Designing a minibinder against V-type ATP synthase subunit F

The chemical problem at this site was how to cover a broad, largely hydrophobic surface, spread over helices and strands, while accommodating the charged side chains and loop backbone around it. The target was subunit F of the V-type ATP synthase from Nitrososphaerota, and the binder was a 63-residue protein with three helices. All structures and outcomes here were computed, and none was measured in an experiment.

Target sequence: MKIFTVGSKSFVTSFQLAGVPGIISESPQKALEDIKKLTDDSDVGLVLVSDDITESINDELTALRAEKSTLVFALPATGSEKTEVDYRVMLKKILGV

Starting binder: SDEEKEQLAYNAQSLLKALDEEKGKRGISKEEVRVILEVVKKLAEKAGDEEAVEILEEFLSKL

Predicted complex (target, then binder):
Amino acid sequence: MKIFTVGSKSFVTSFQLAGVPGIISESPQKALEDIKKLTDDSDVGLVLVSDDITESINDELTALRAEKSTLVFALPATGSEKTEVDYRVMLKKILGV
Amino acid sequence: SDEEKEQLAYNAQSLLKALDEEKGKRGISKEEVRVILEVVKKLAEKAGDEEAVEILEEFLSKL
């Protein structure tokens, strides 16, 4: 499956550093159009969206998640704020071990 | 740069948290989990977080 990002330039470019392609969308309306297009592409299995762009279209995204098999994850907008994660604890939770 | 590495580490952690949250809401296949964790690992590698990479490799090998 392919993975794409949709969001601000900073969001998209930060994922591009790790080889994840994306579409820069500077407005919520354009972002919704881009996400809909990606969810219609059978090769795309996951769309990562910036929550600072998508906050105002949350209801529309909920509908897409219910209609389409494509995974849509909303991630925090890029910034300097640190997130503390214990990788071992989190992976055990995700994998049920 | 240090700023790019911090952003990459933030992205790795954010993606991992999102996977945990979304897995609780719907079925996500084992193959989907594997592909997403490979992206998390690549982000962590680019961030220079060697400990995270090592842990991710351990869990991916068991998957």

Each design was made from the best so far, called the working design, and compared with it. Mutations always refer to the binder, and target residues are marked as such.

1. S14M, I36F and L56M came out behind in the prediction and were dropped. In helix 1, M14 settled against target P76, which serine had only grazed. In helix 2, F36 kept isoleucine's contacts with target L46 and F73 but lost target M1. In helix 3, M56 met target Y87 and L91 as leucine had. The ring may have fitted poorly, but the mutations were not tested separately.

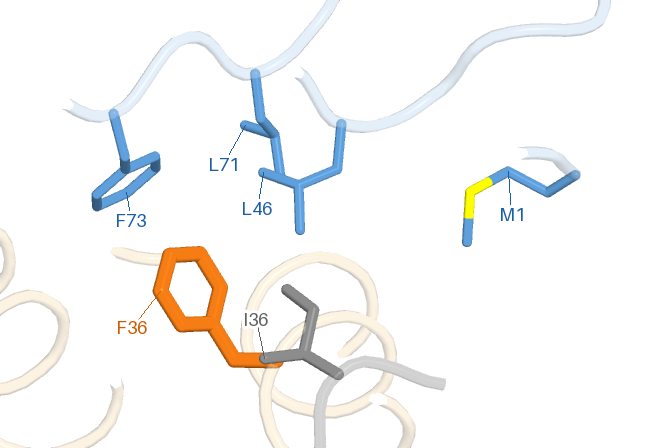
I36F near target M1, L46, L71 and F73, with the old side chain gray, the new one orange and target residues blue. Here and below, any dashes link polar atoms that lie close in one sampled model; the text goes by what most predictions agree on, which may be fewer bonds.

2. E4D, K17Q and L56K were expected to hurt, so the starting binder stayed. D4 still touched target L17, while Q17 kept target M90 but lost target V85. K56 retained target Y87 and gave up target L91. Placing a charge where leucine had met hydrophobic side chains was a plausible cost.

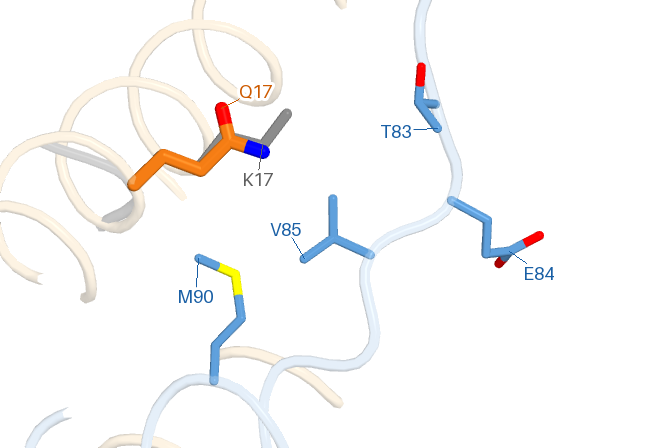
K17Q beside target T83, E84, V85 and M90.

3. R26M, I36W and V40N fell far behind in the prediction and were discarded. Binder R26, in a loop, had rested on target L71, I36 on target M1, L46 and F73, and V40 had brushed target Y87. The mutant could not be placed reliably, so its contacts were unknown. Tryptophan's bulk or asparagine's polarity might have disturbed helix 2.

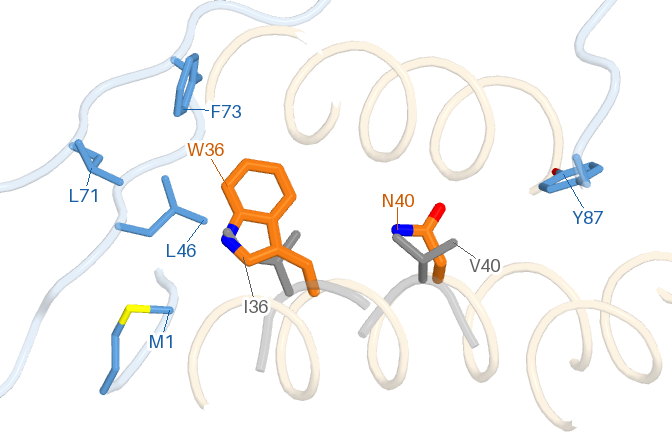
I36W and V40N with target M1, L46, L71, F73 and Y87.

4. K42R was predicted to be harmless but no better, and was not kept. Like lysine, this helix 2 arginine lay against target A18, and it added a hydrogen bond to that residue's backbone. Such a bond may gain little when it merely replaces one to water.

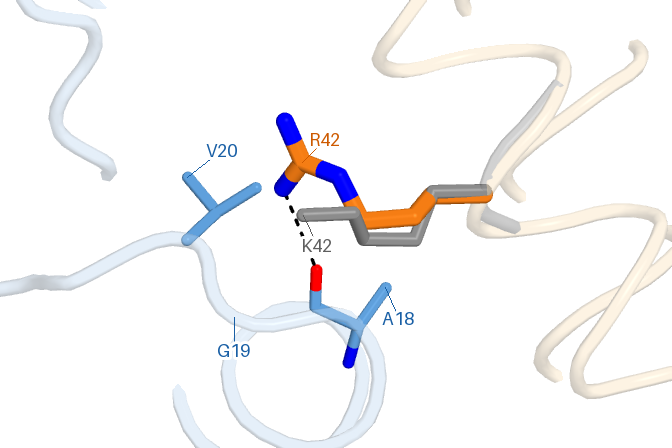
K42R next to target A18, G19 and V20.

5. E6K, A18Y and L43F were far inferior by the score and were set aside. K6 lost glutamate's faint contact with target K82, a like charge. Y18 still met target F73, and F43 still met target F15 and A18. The larger rings thus found no new partners, while binder L15 and L16 lost target F73 and I94, respectively, suggesting crowding.

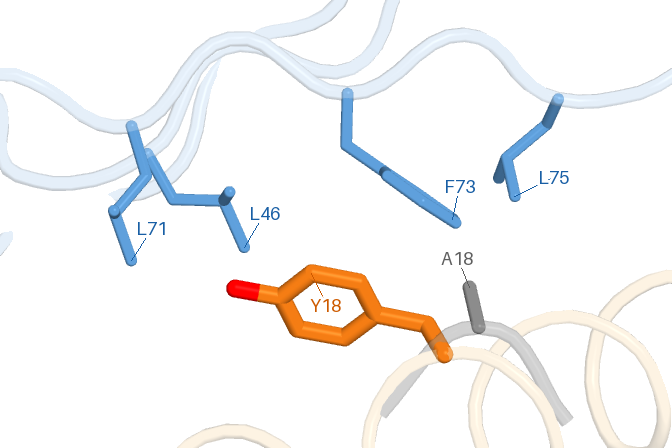
A18Y among target L46, L71, F73 and L75.

6. K23L left the prediction about level and was not adopted. Leucine lay against target I94 as lysine had, so lysine's hydrocarbon stem probably already supplied what this helix 1 position needed.

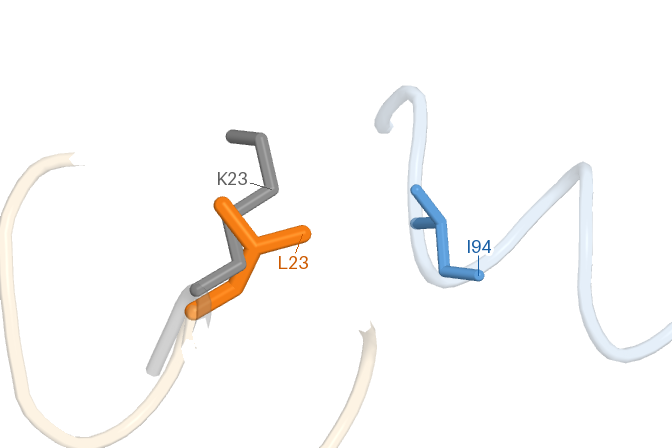
K23L beside target I94.

7. A12I and L15M, both in helix 1, were expected to reduce affinity and were rejected. I12 leaned on target Y87, which alanine had scarcely reached, but binder Q13 lost that same tyrosine. M15 kept target L48 and exchanged target F73 for target F15 and L75. The packing seemed to have shifted without improving.

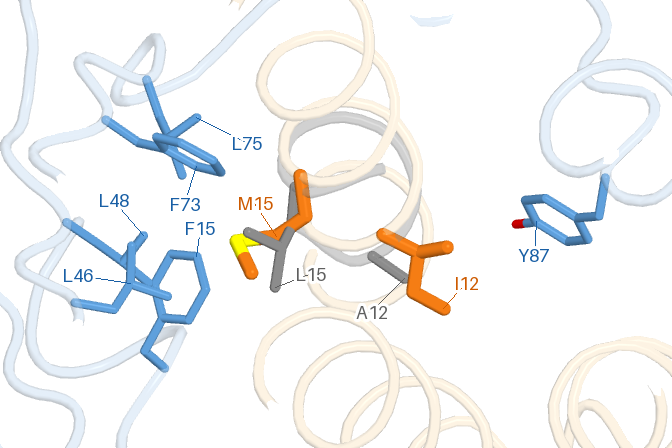
L15M and A12I with target F15, L46, L48, F73, L75 and Y87.

8. L8I, E22K and L37M were predicted to be harmful, leaving the working design unchanged. I8 lost leucine's hold on target L17, whereas K22 and M37 preserved contact with target F73 and L91, respectively. Isoleucine branches close to the backbone and may have lacked the reach needed from helix 1.

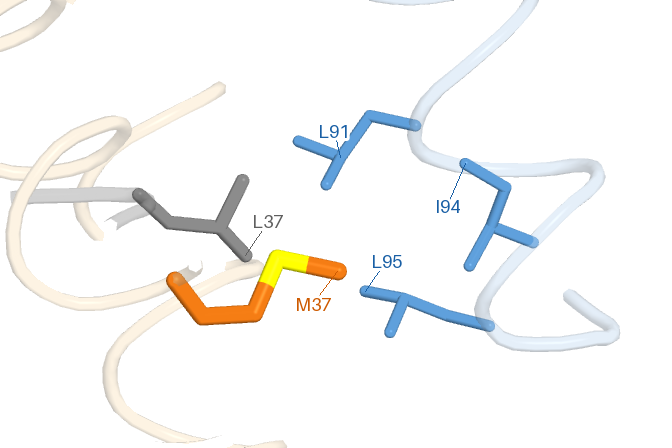
L37M near target L91, I94 and L95.

9. Y10F came out ahead in the prediction and became the working design. Tyrosine in helix 1 had lain against target P76 and E81. Phenylalanine kept the proline and met target S80 and K82 in place of the glutamate. This lone mutation suggested that the target loop suited a plain ring, perhaps because no hydroxyl had to shed water.

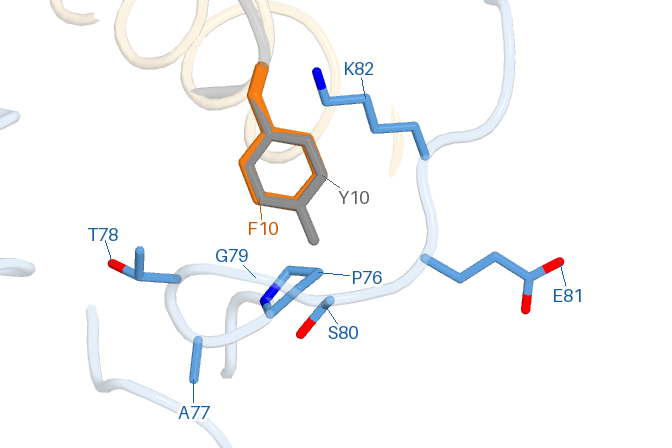
Y10F along target loop residues P76 through K82.

10. Q13F and I36L were expected to hurt badly and were abandoned. F13 kept target V85 but traded target Y87 for target M90, and L36 lost target M1, as F36 had. Every replacement of I36 so far had been in a losing design, hinting that its shape mattered, though it never changed alone.

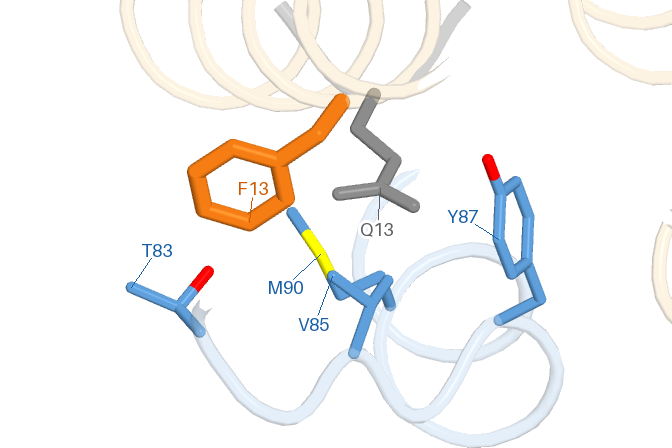
Q13F with target T83, V85, Y87 and M90.

11. A44L was inferior by the score and was not retained. Alanine in helix 2 had made no lasting target contact. Leucine reached target Y87, but binder L56 lost it, so the larger side chain apparently displaced existing packing.

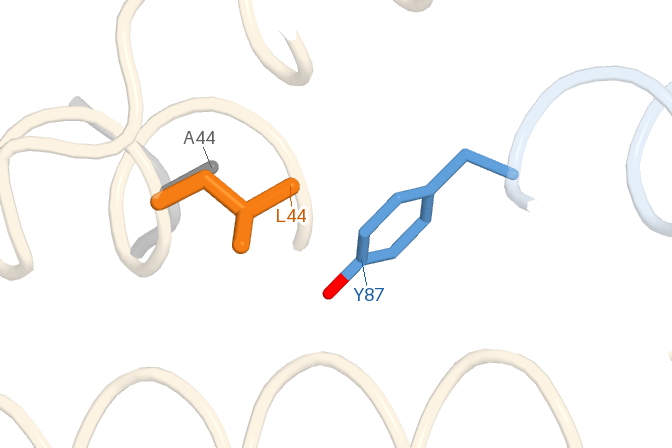
A44L beside target Y87.

12. N11V, K17Q and L19V, all in helix 1, were expected to reduce affinity and were dropped. V11 still touched target F15 but could not make asparagine's hydrogen bond to target S14. Q17 retained target V85, while the shorter V19 kept target I94 and lost target F73. Either loss could have contributed.

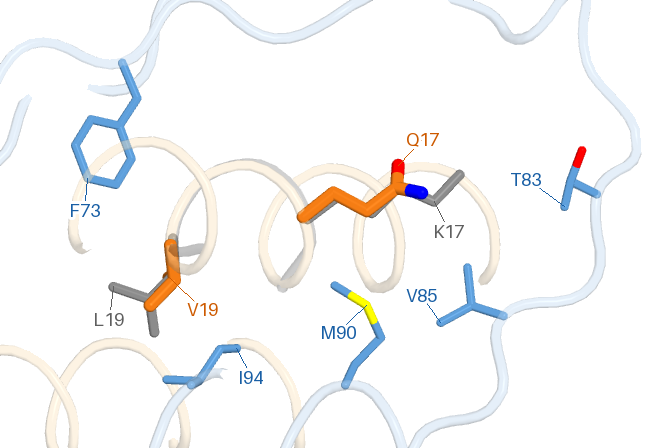
K17Q and L19V with target F73, T83, V85, M90 and I94.

13. I28F and V35S were predicted to be helpful, and both were carried forward. In the loop after helix 1, F28 covered target L71 and F73 as isoleucine had, and S35 in helix 2 kept valine's contact with target M1. Farther away, binder Q7 gained a hydrogen bond to the backbone of target A77. The ring may have filled its space better, but neither mutation could be credited alone.

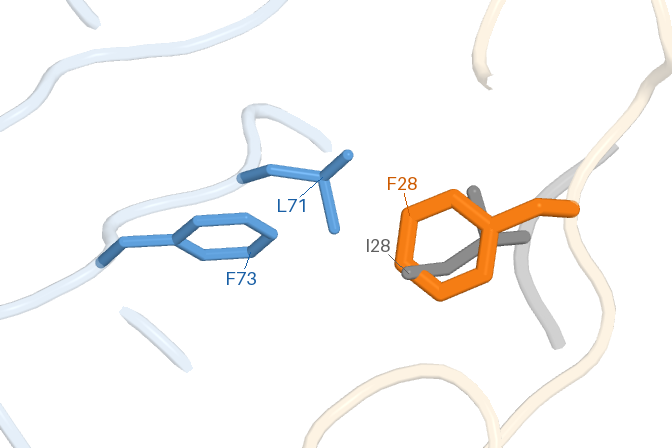
I28F next to target L71 and F73.

14. E4I, S14N and V33L were expected to enhance affinity and joined the working design. I4 only skimmed target L17, like glutamate before it, and N14 kept serine's contact with target P76. L33 brushed target I94 as well as target L95, which valine had grazed. These small differences explained little, although new contacts from binder L37 to target L95 and binder F59 to target V97 suggested closer packing on the target's C-terminal end.

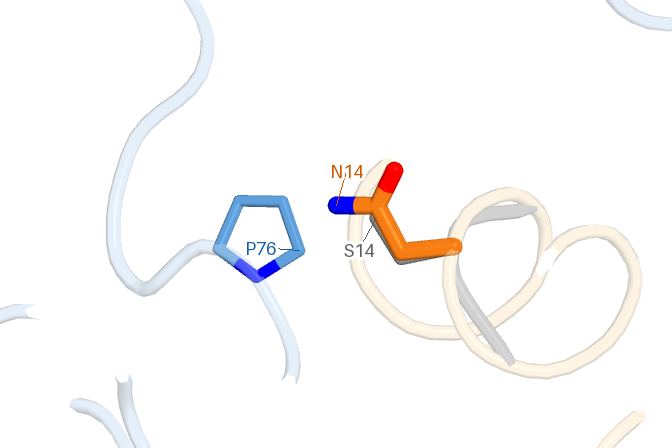
S14N beside target P76.

15. L37M and K42R were neutral in the prediction and were left out. M37 matched leucine's contacts with target L91 and L95, and R42 again bonded to the backbone of target A18. Methionine therefore seemed tolerable, pointing to the other mutations as the likelier trouble in design 8.

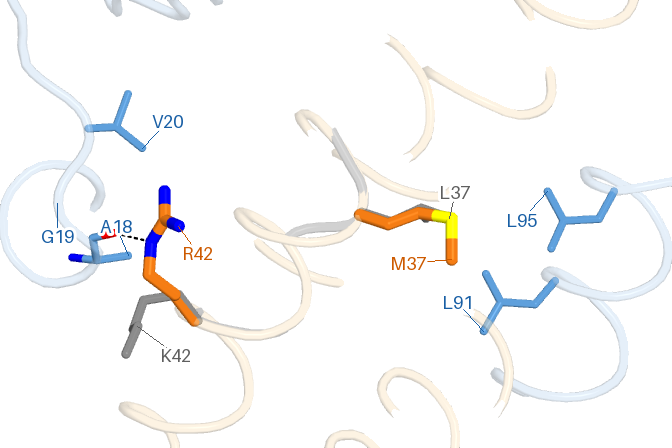
L37M and K42R with target A18, G19, V20, L91 and L95.

16. D49E and S61G were predicted to make little difference and were not taken up. The loop residue D49 had just grazed target Y87, and E49 made no lasting target contact. Neither serine nor glycine at position 61 in helix 3 engaged the target, which probably explained the indifference.

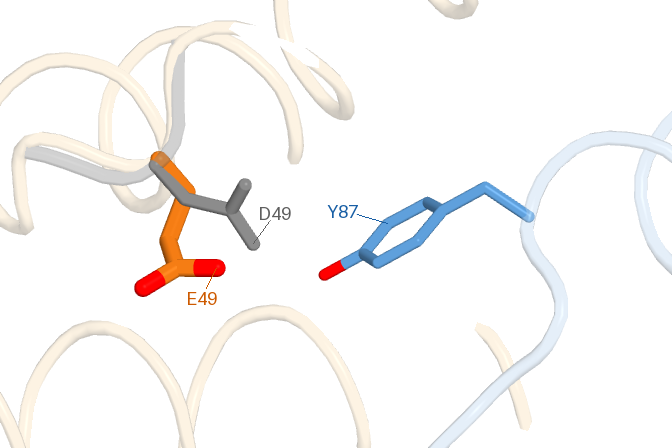
D49E near target Y87.

Design 14 was the best overall, carrying E4I, Y10F, S14N, I28F, V33L and V35S. It came out far ahead of the starting binder in the prediction, with a confidently modelled interface.

Final binder: SDEIKEQLAFNAQNLLKALDEEKGKRGFSKEELRSILEVVKKLAEKAGDEEAVEILEEFLSKL

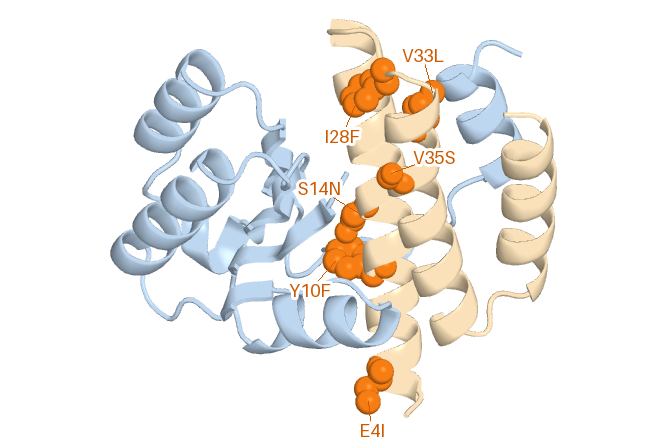
The final complex, with the target pale blue, the binder pale orange and side chains that differ from the start as orange spheres.

The predictions favored well-fitted hydrophobic side chains over this target's strands and helices. Binder L15, F28 and I36 covered the strand surface at target L46, L48, L71 and F73, and binder L43 covered target F15 and A18. Binder L16, L19, L37, I55, L56 and F59 lined the target helix from Y87 to L95. The target loop at P76 favored a ring without a hydroxyl at binder position 10, the only gain traced to a single mutation.

The final model also retained matched polar groups: binder N11 hydrogen-bonded to target S14, and binder E6, D20 and E58 formed salt bridges with target K82, K93 and R88, respectively. The predictions argued against enlarging binder A44. More tentatively, since these mutations came in groups, they disfavored replacing I36, placing rings at binder positions 13, 18 or 43, putting a charge at 56, or removing the hydrogen bond at 11.